# An antibody at the acidic face of isochorismatase

Our target was an isochorismatase from Mycobacteriales, possibly a single domain of it. The site was a patch of helices and loops, rich in aspartate and glutamate.

Here is the target: MSSTVDRARIVRDVAEVLSMRAEQLGDDTDLTDEGLDSVRLMMLVEQWRADGADADFAELAEEQTVNAWVEVLCSR

And the starting antibody Fv: VH: QVQLVQSGAEVKKPGSSVKVSCKASGGTDDNFNIHWVRQAPGQGLEWIGRIASSFDLENYNQKFKGRATITADKSTSTAYMELSSLRSEDTAVYYCARILRGYSNAFDYWGQGTLVTVSS VL: QIQLTQSPSSLSASVGDRVTITCSASSSITELYWYQQKPGKAPKAWIYYASNLYSGVPSRFSGSGSGTDYTLTISSLQPEDFATYYCQQKYSSLATFGGGTKVEIK

Co-folded model of the target and the binder:
């Protein structure tokens, strides 16, 4: 498991918490339509914070797509 | 198997409000996400908005922002769409729709539709 | 908000004809869907992610495109294909439908 929170890591971790293959996730897919809930989002936030990302639950909850999360987590 | 059952047809006066219900049954998903789509007679489909109930998060087509309110009651698996300040142009069939998780990500299930007629 | 423009708005064609419907987006999109709707009925999901046929859709249907320009093609029109076809996009939590294309059999 990579300690760096990049796009590949985000896709892998999201697929895992949703019990999906990474290949099934569209980059602009609304993750709530794929079963993302507040518990699963908090799990992601906690593990990404543990690896040094500036992950914030409220910020990630505003737009729940891989592309939006890459922009928030990887561009700063 | 997901089924969506909507409330019955309504006749409303201009300026009033209507609240359409959509009860979901079946499925194995912890989330309760419902989209609303309408279709005026002889016209195309128009997306109104959606609710993701586990986040208490709603998103709306800008055309309806300020007039449409989408809510949900997780205990009854029922979503509601309320449209206020009704006009004759709001006469339409109102559908609720849901996406099956982990398949096509298209609107796979549609309610039977609720005809709302706005006339004086 | 992204706008979807379908062309044509309606068409008449004979059984056996090749029919092509276009859907143009006002900006680049990644998730494009097609629905078939018959009068008095709710729409049915038909094609997902631009080119994948929904279960039970006849192989005479195909979809293609990326970015801003998408097509739905019926290779040999059949009487049961009389319907209105809608494109639809989803971007994040927002969705938009095209204006529809009504296909009438001559």
């Amino acid at each position: 498991m990579s300690s760096t929170v990049d796009r590949a890591r985000i896709v892998r971790d999201v697929a895992e918490v949703l019990s999906m293959r990474a290949e099934q996730l569209g980059d602009d897919t609304d993750l709530t339509d794929e079963g993302l809930d507040s518990v699963r989002l908090m799990m992601l936030v906690e593990q990404w914070r543990a690896d040094g990302a500036d992950a914030d639950f409220a910020e990630l909850a505003e737009e729940q797509t891989v592309n939006a999360w890459v922009e928030v987590l990887c561009s700063r | 198997q997901v089924q969506l059952v909507q409330s019955g047809a309504e006749v409303k006066k201009p300026g009033s409000s209507v609240k359409v219900s959509c009860k979901a049954s079946g499925g194995t998903d912890d989330n309760f996400n419902i989209h609303w789509v309408r279709q005026a007679p002889g016209q195309g489909l128009e997306w109104i908005g959606r609710i993701a109930s586990s986040f208490d998060l709603e998103n709306y087509n800008q055309k309806f922002k300020g007039r449409a309110t989408i809510t949900a009651d997780k205990s009854t698996s029922t979503a509601y769409m309320e449209l206020s300040s009704l006009r004759s142009e709001d006469t339409a069939v109102y559908y609720c729709a849901r996406i099956l998780r982990g398949y096509s990500n298209a609107f796979d299930y549609w309610g039977q539709g609720t005809l709302v007629t706005v006339s004086s | 908000q992204i706008q979807l423009t379908q062309s044509p708005s309606s068409l008449s064609a004979s059984v056996g004809d090749r029919v092509t419907i276009t859907c143009s987006a006002s900006s680049s999109i990644t998730e494009l869907y097609w629905y078939q709707q018959k009068p008095g009925k709710a729409p049915k999901a038909w094609i997902y992610y631009a080119s994948n046929l929904y279960s039970g859709v006849p192989s005479r249907f195909s979809g293609s495109g990326s970015g801003t320009d998408y097509t739905l093609t019926i290779s040999s029109l059949q009487p049961e294909d009389f319907a209105t076809y809608y494109c639809q996009q989803k971007y994040s939590s927002l969705a938009t439908f095209g204006g529809g294309t009504k296909v009438e059999i001559k």

All the structures and binding effects I will describe were computed, so please take none as an experimental finding. Numbering is sequential along each chain.

At the start, which was our first running best, the heavy chain covered the stretch around target T32 and D33, while the light chain reached target D28, T29, D33 and E63.

## Heavy-chain loops at the centre

Mutant heavy I99R, set against the target, showed a predicted loss in affinity. The CDR-H3 isoleucine had rested against target D33, and with arginine no reliable binding geometry emerged. An opposite charge looks attractive, but light K90 already paired with that aspartate, and perhaps arginine lacked room.

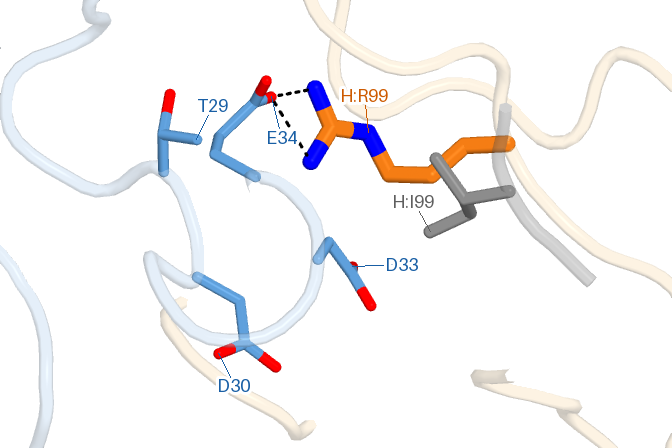
Heavy I99R, with the old side chain gray, the new one orange, and target T29, D30, D33 and E34 blue. Here and below, any dashes link polar atoms that lie close in one sampled model; the text counts only contacts that most of the models share.

The binder bearing heavy L57I and N105H was predicted to stick about as well as the running best. Heavy position 57 stayed peripheral. Where asparagine had only grazed the surface, histidine lay against target T29 and hydrogen-bonded to E34 and the Q24 backbone. Those extra contacts brought the pair no clear advantage.

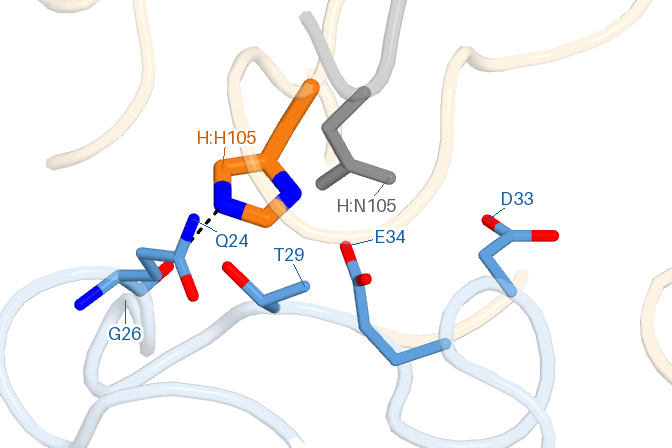
Heavy N105H beside target Q24, T29, D33 and E34.

Consider heavy F55H with L57P. Relative to the running best, modelled affinity fell. The CDR-H2 phenylalanine had nestled among target T32, L36, D37, S38, L41 and Q64, and the mutant could not be placed confidently. A polar ring may have suited that patch poorly, or proline may have distorted the loop.

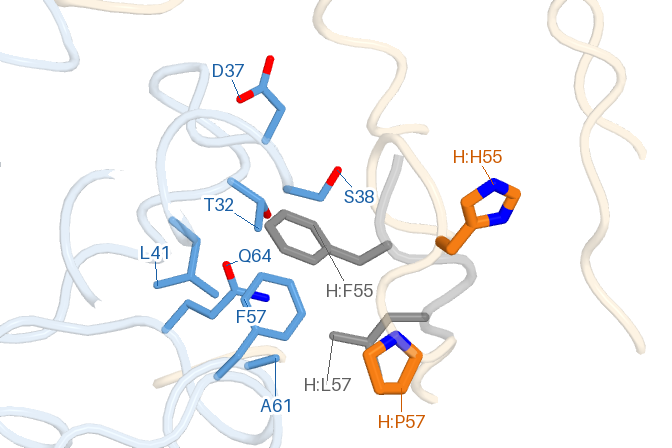
Heavy F55H and L57P, laid onto the earlier pose, with target T32, L41, A61 and Q64.

## The light-chain edge and the CDR-H2 patch

Mutant light E31D gave a computed loss in affinity. Glutamate had touched target D28 and hydrogen-bonded to the side chain and backbone of T29. The mutant's placement was uncertain, but aspartate, one carbon shorter, plausibly kept the charge near target D28 while falling short of those bonds.

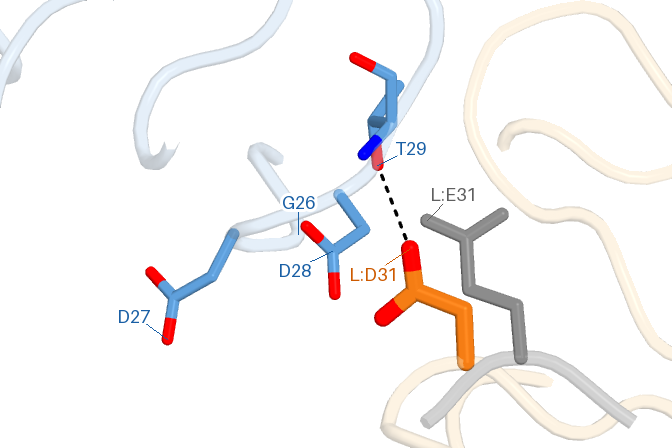
Light E31D beside target D27, D28 and T29.

With heavy F55N, the binder was expected to hold far more weakly than the running best, and it had no dependable pose. Here the phenylalanine changed alone. I infer that its broad nonpolar face, lying between target T32, L41 and their neighbours, supplied packing that a small amide could not.

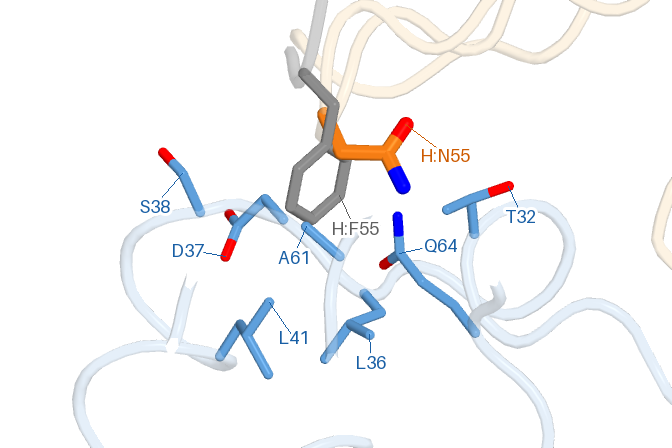
Heavy F55N, overlaid on the earlier pose, among target T32, L36, D37, S38, L41 and Q64.

Now take heavy H35E with light E31Q. Predicted affinity was essentially unchanged. The new glutamate sat near the like charge of target D33, which lost its hydrogen bond from heavy N33. Glutamine kept a bond to target T29, and light S93 gained one to target D30, so gains and losses may have cancelled.

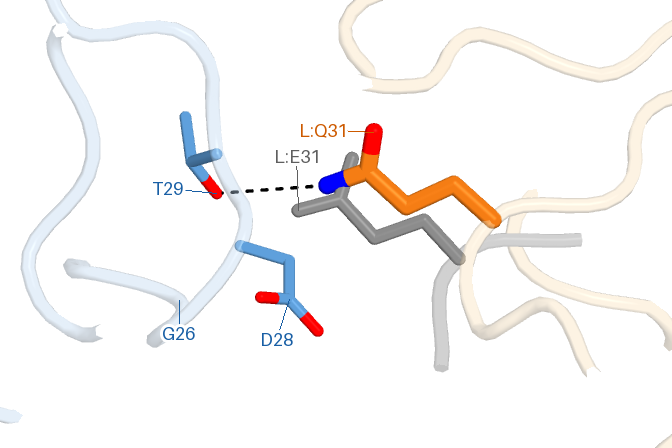
Light E31Q beside target G26, D28 and T29.

Mutant heavy L57Y lost affinity in the prediction. Leucine had merely brushed target A61 and Q64, and tyrosine left the pose unresolved. Since isoleucine had been tolerated in a pair, the larger ring may have crowded the patch occupied by heavy F55.

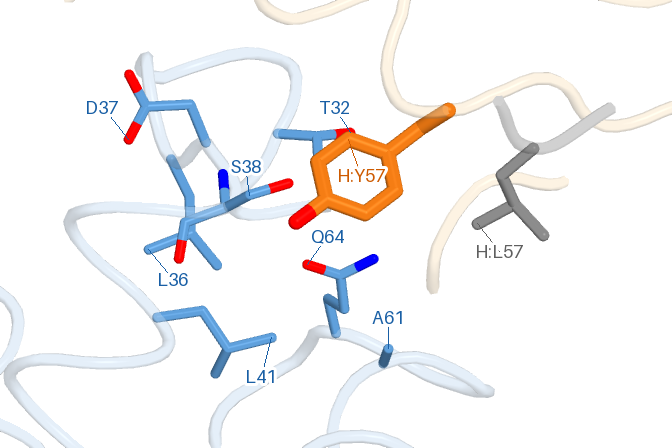
Heavy L57Y with target T32, L41, A61 and Q64.

The binder carrying heavy S54M was modelled as sticking less well than the running best. Serine had sat against target D37, while the mutant had no trustworthy placement. A long, greasy side chain was probably a poor match for this polar spot.

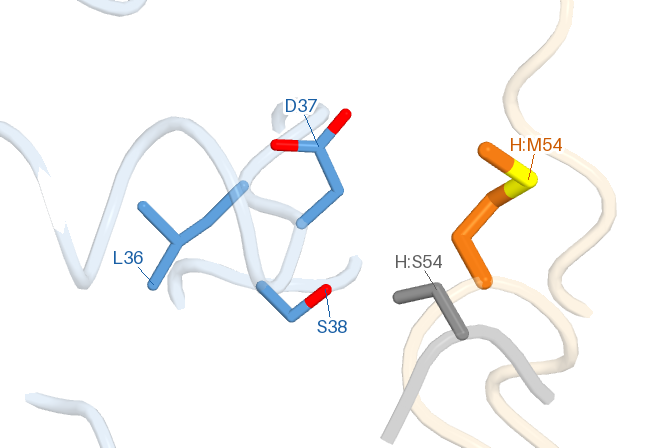
Heavy S54M beside target L36, D37 and S38.

## Along the target's acidic stretch

Consider heavy G102H. Computed affinity stayed about level with the running best. Glycine's backbone had hydrogen-bonded to target E34. Histidine instead bonded to the target D33 backbone and lay along D33, E34 and G35. Next door, heavy R101 lost its bonds to the backbone of target L18 and E34, which suggests an even trade.

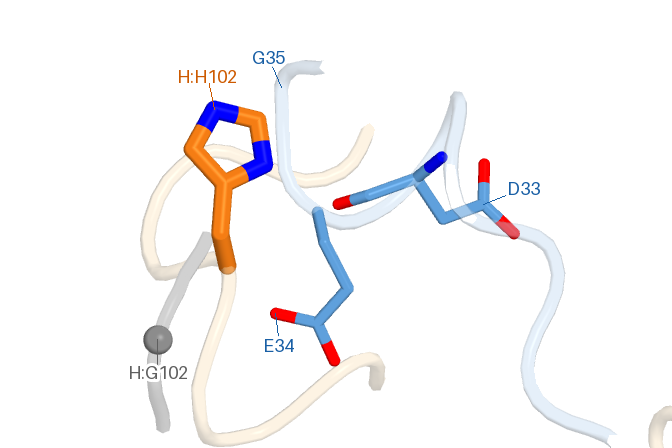
Heavy G102H with target D33, E34 and G35.

The mutant combining light E31T and Y91N showed no clear change in predicted affinity. Threonine touched target D28 but lacked the bonds to T29, and asparagine gave up tyrosine's contact with target D28. Light T30 picked up packing there, while heavy N33 lost a bond to target T32. Apparently this edge could tolerate some rearrangement.

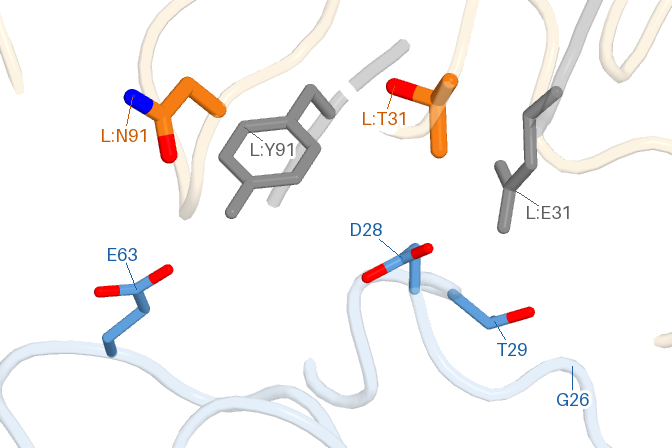
Light E31T and Y91N with target D28, T29 and E63.

Bearing heavy N33H, the binder was predicted to grip less well than the running best. The CDR-H1 asparagine had hydrogen-bonded to target T32 and D33, including the T32 backbone. Histidine yielded no convincing pose, perhaps because its ring could not reproduce the compact amide's geometry.

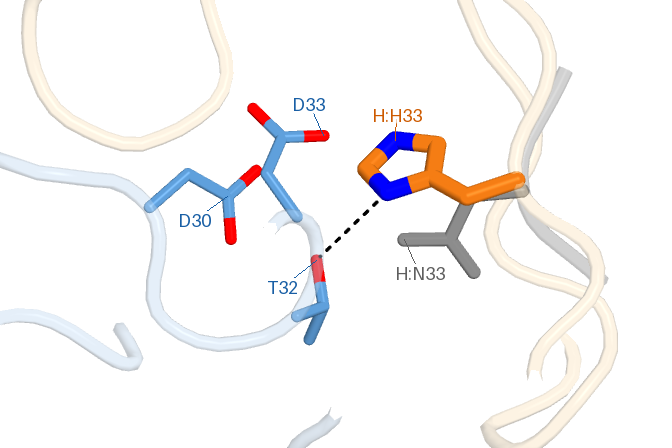
Heavy N33H beside target D30, T32 and D33.

Next, take light T30D. Expected affinity dropped relative to the running best. Threonine had hydrogen-bonded to target D28. The mutant's contacts were uncertain, but replacing a hydroxyl with a carboxylate would likely turn that attraction into repulsion. The starting design was still our running best.

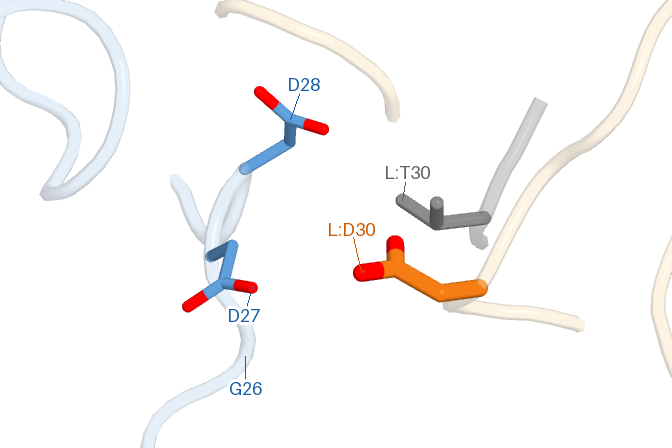
Light T30D beside target G26, D27 and D28.

## The tip of CDR-H2

Mutant heavy S54D showed a predicted gain in affinity and became the running best. Aspartate kept serine's contact with target D37 and added hydrogen bonds to the backbone and side chain of S38. Why put an acid beside an acid? Target S38 lay at the start of a helix, where free backbone NH groups often welcome a carboxylate, an interaction methionine could not offer. Elsewhere, heavy H35 bonded to target D33 and heavy F55 reached target A61, although heavy R101 lost its bond to target L18.

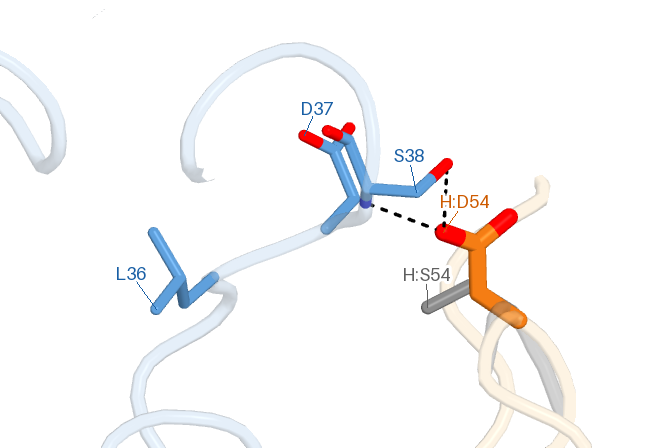
Heavy S54D beside target L36, D37 and S38.

With heavy S53A added, the binder was computed to stick better than the running best, and this mutation was carried forward too. Neither serine nor alanine touched the target consistently, so contacts do not explain the result. An effect on loop shape is one possibility.

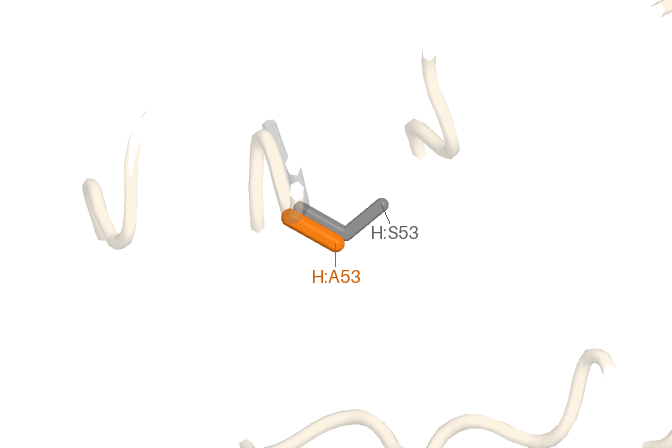
Heavy S53A, with no target residue near enough to draw.

## Around target D28

Consider light S92R. Modelled affinity was neither clearly raised nor lowered, so serine stayed. Both residues made a backbone hydrogen bond with target D28. Serine had also bonded to target E63, whereas arginine formed salt bridges with target D28 and E63 and touched T65. The cost of desolvating and ordering a flexible charged side chain may have absorbed the benefit.

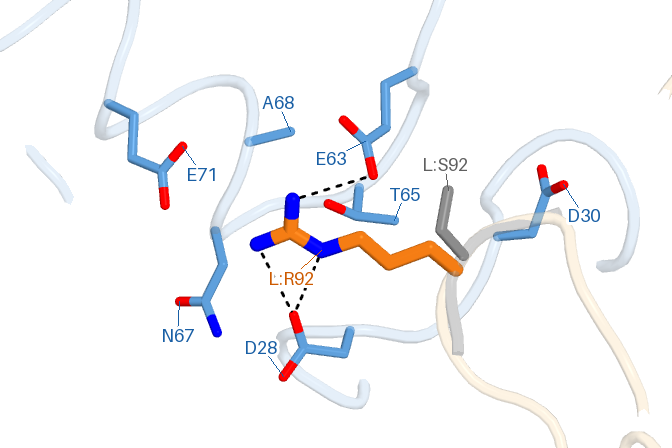
Light S92R with target D28, D30, E63 and T65.

The mutant pairing heavy E58A with light E31M gained predicted affinity, and both mutations were kept. Heavy position 58 made no lasting contact before or after. Methionine gave up glutamate's hydrogen bonds to target T29 and lay against D28 and T29. Each mutation removed a negative charge, plausibly easing repulsion from this acidic surface, but neither was tested alone.

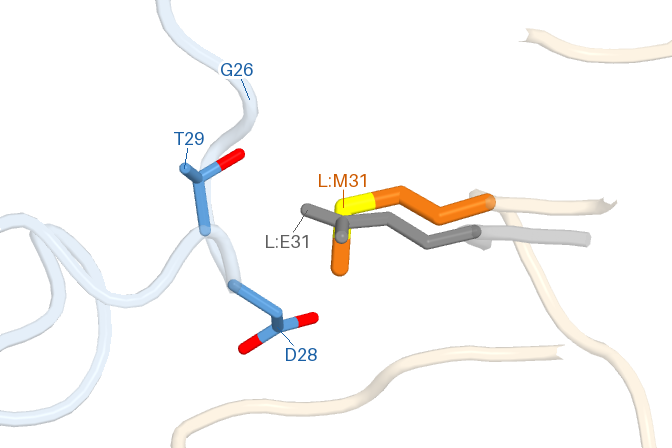
Light E31M beside target G26, D28 and T29.

## The interface as a whole

The overall best design carried heavy S53A, S54D and E58A with light E31M. It was predicted to bind far better than the start, with a confidently modelled interface.

Its sequence was: VH: QVQLVQSGAEVKKPGSSVKVSCKASGGTDDNFNIHWVRQAPGQGLEWIGRIAADFDLANYNQKFKGRATITADKSTSTAYMELSSLRSEDTAVYYCARILRGYSNAFDYWGQGTLVTVSS VL: QIQLTQSPSSLSASVGDRVTITCSASSSITMLYWYQQKPGKAPKAWIYYASNLYSGVPSRFSGSGSGTDYTLTISSLQPEDFATYYCQQKYSSLATFGGGTKVEIK

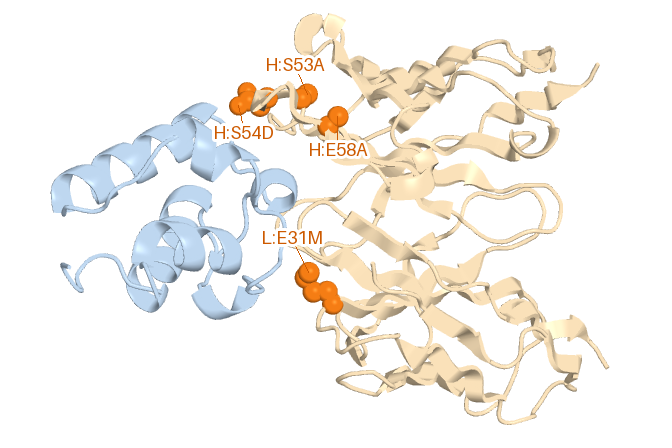
The final complex, with the target pale blue, the binder pale orange and side chains differing from the start as orange spheres.

So what did this target want? The predictions favored a nonpolar aromatic ring at heavy 55, with a short hydrogen-bond acceptor, aspartate, at 54 and alanine at 53. At the centre, they favored the compact amide of heavy N33 and the packing of heavy I99. The best design also retained salt bridges from heavy R50 to target D30 and from light K90 to target D33. Neutral residues, alanine at heavy 58 and methionine at light 31, were favored as a pair.

The predictions argued against a small polar residue at heavy 55, against methionine, tyrosine and arginine at heavy 54, 57 and 99 respectively, and against aspartate at light 30 or 31. Even on this acidic surface, extra positive charge or extra contacts did not guarantee better predicted binding, and each side chain had to suit its immediate neighbours.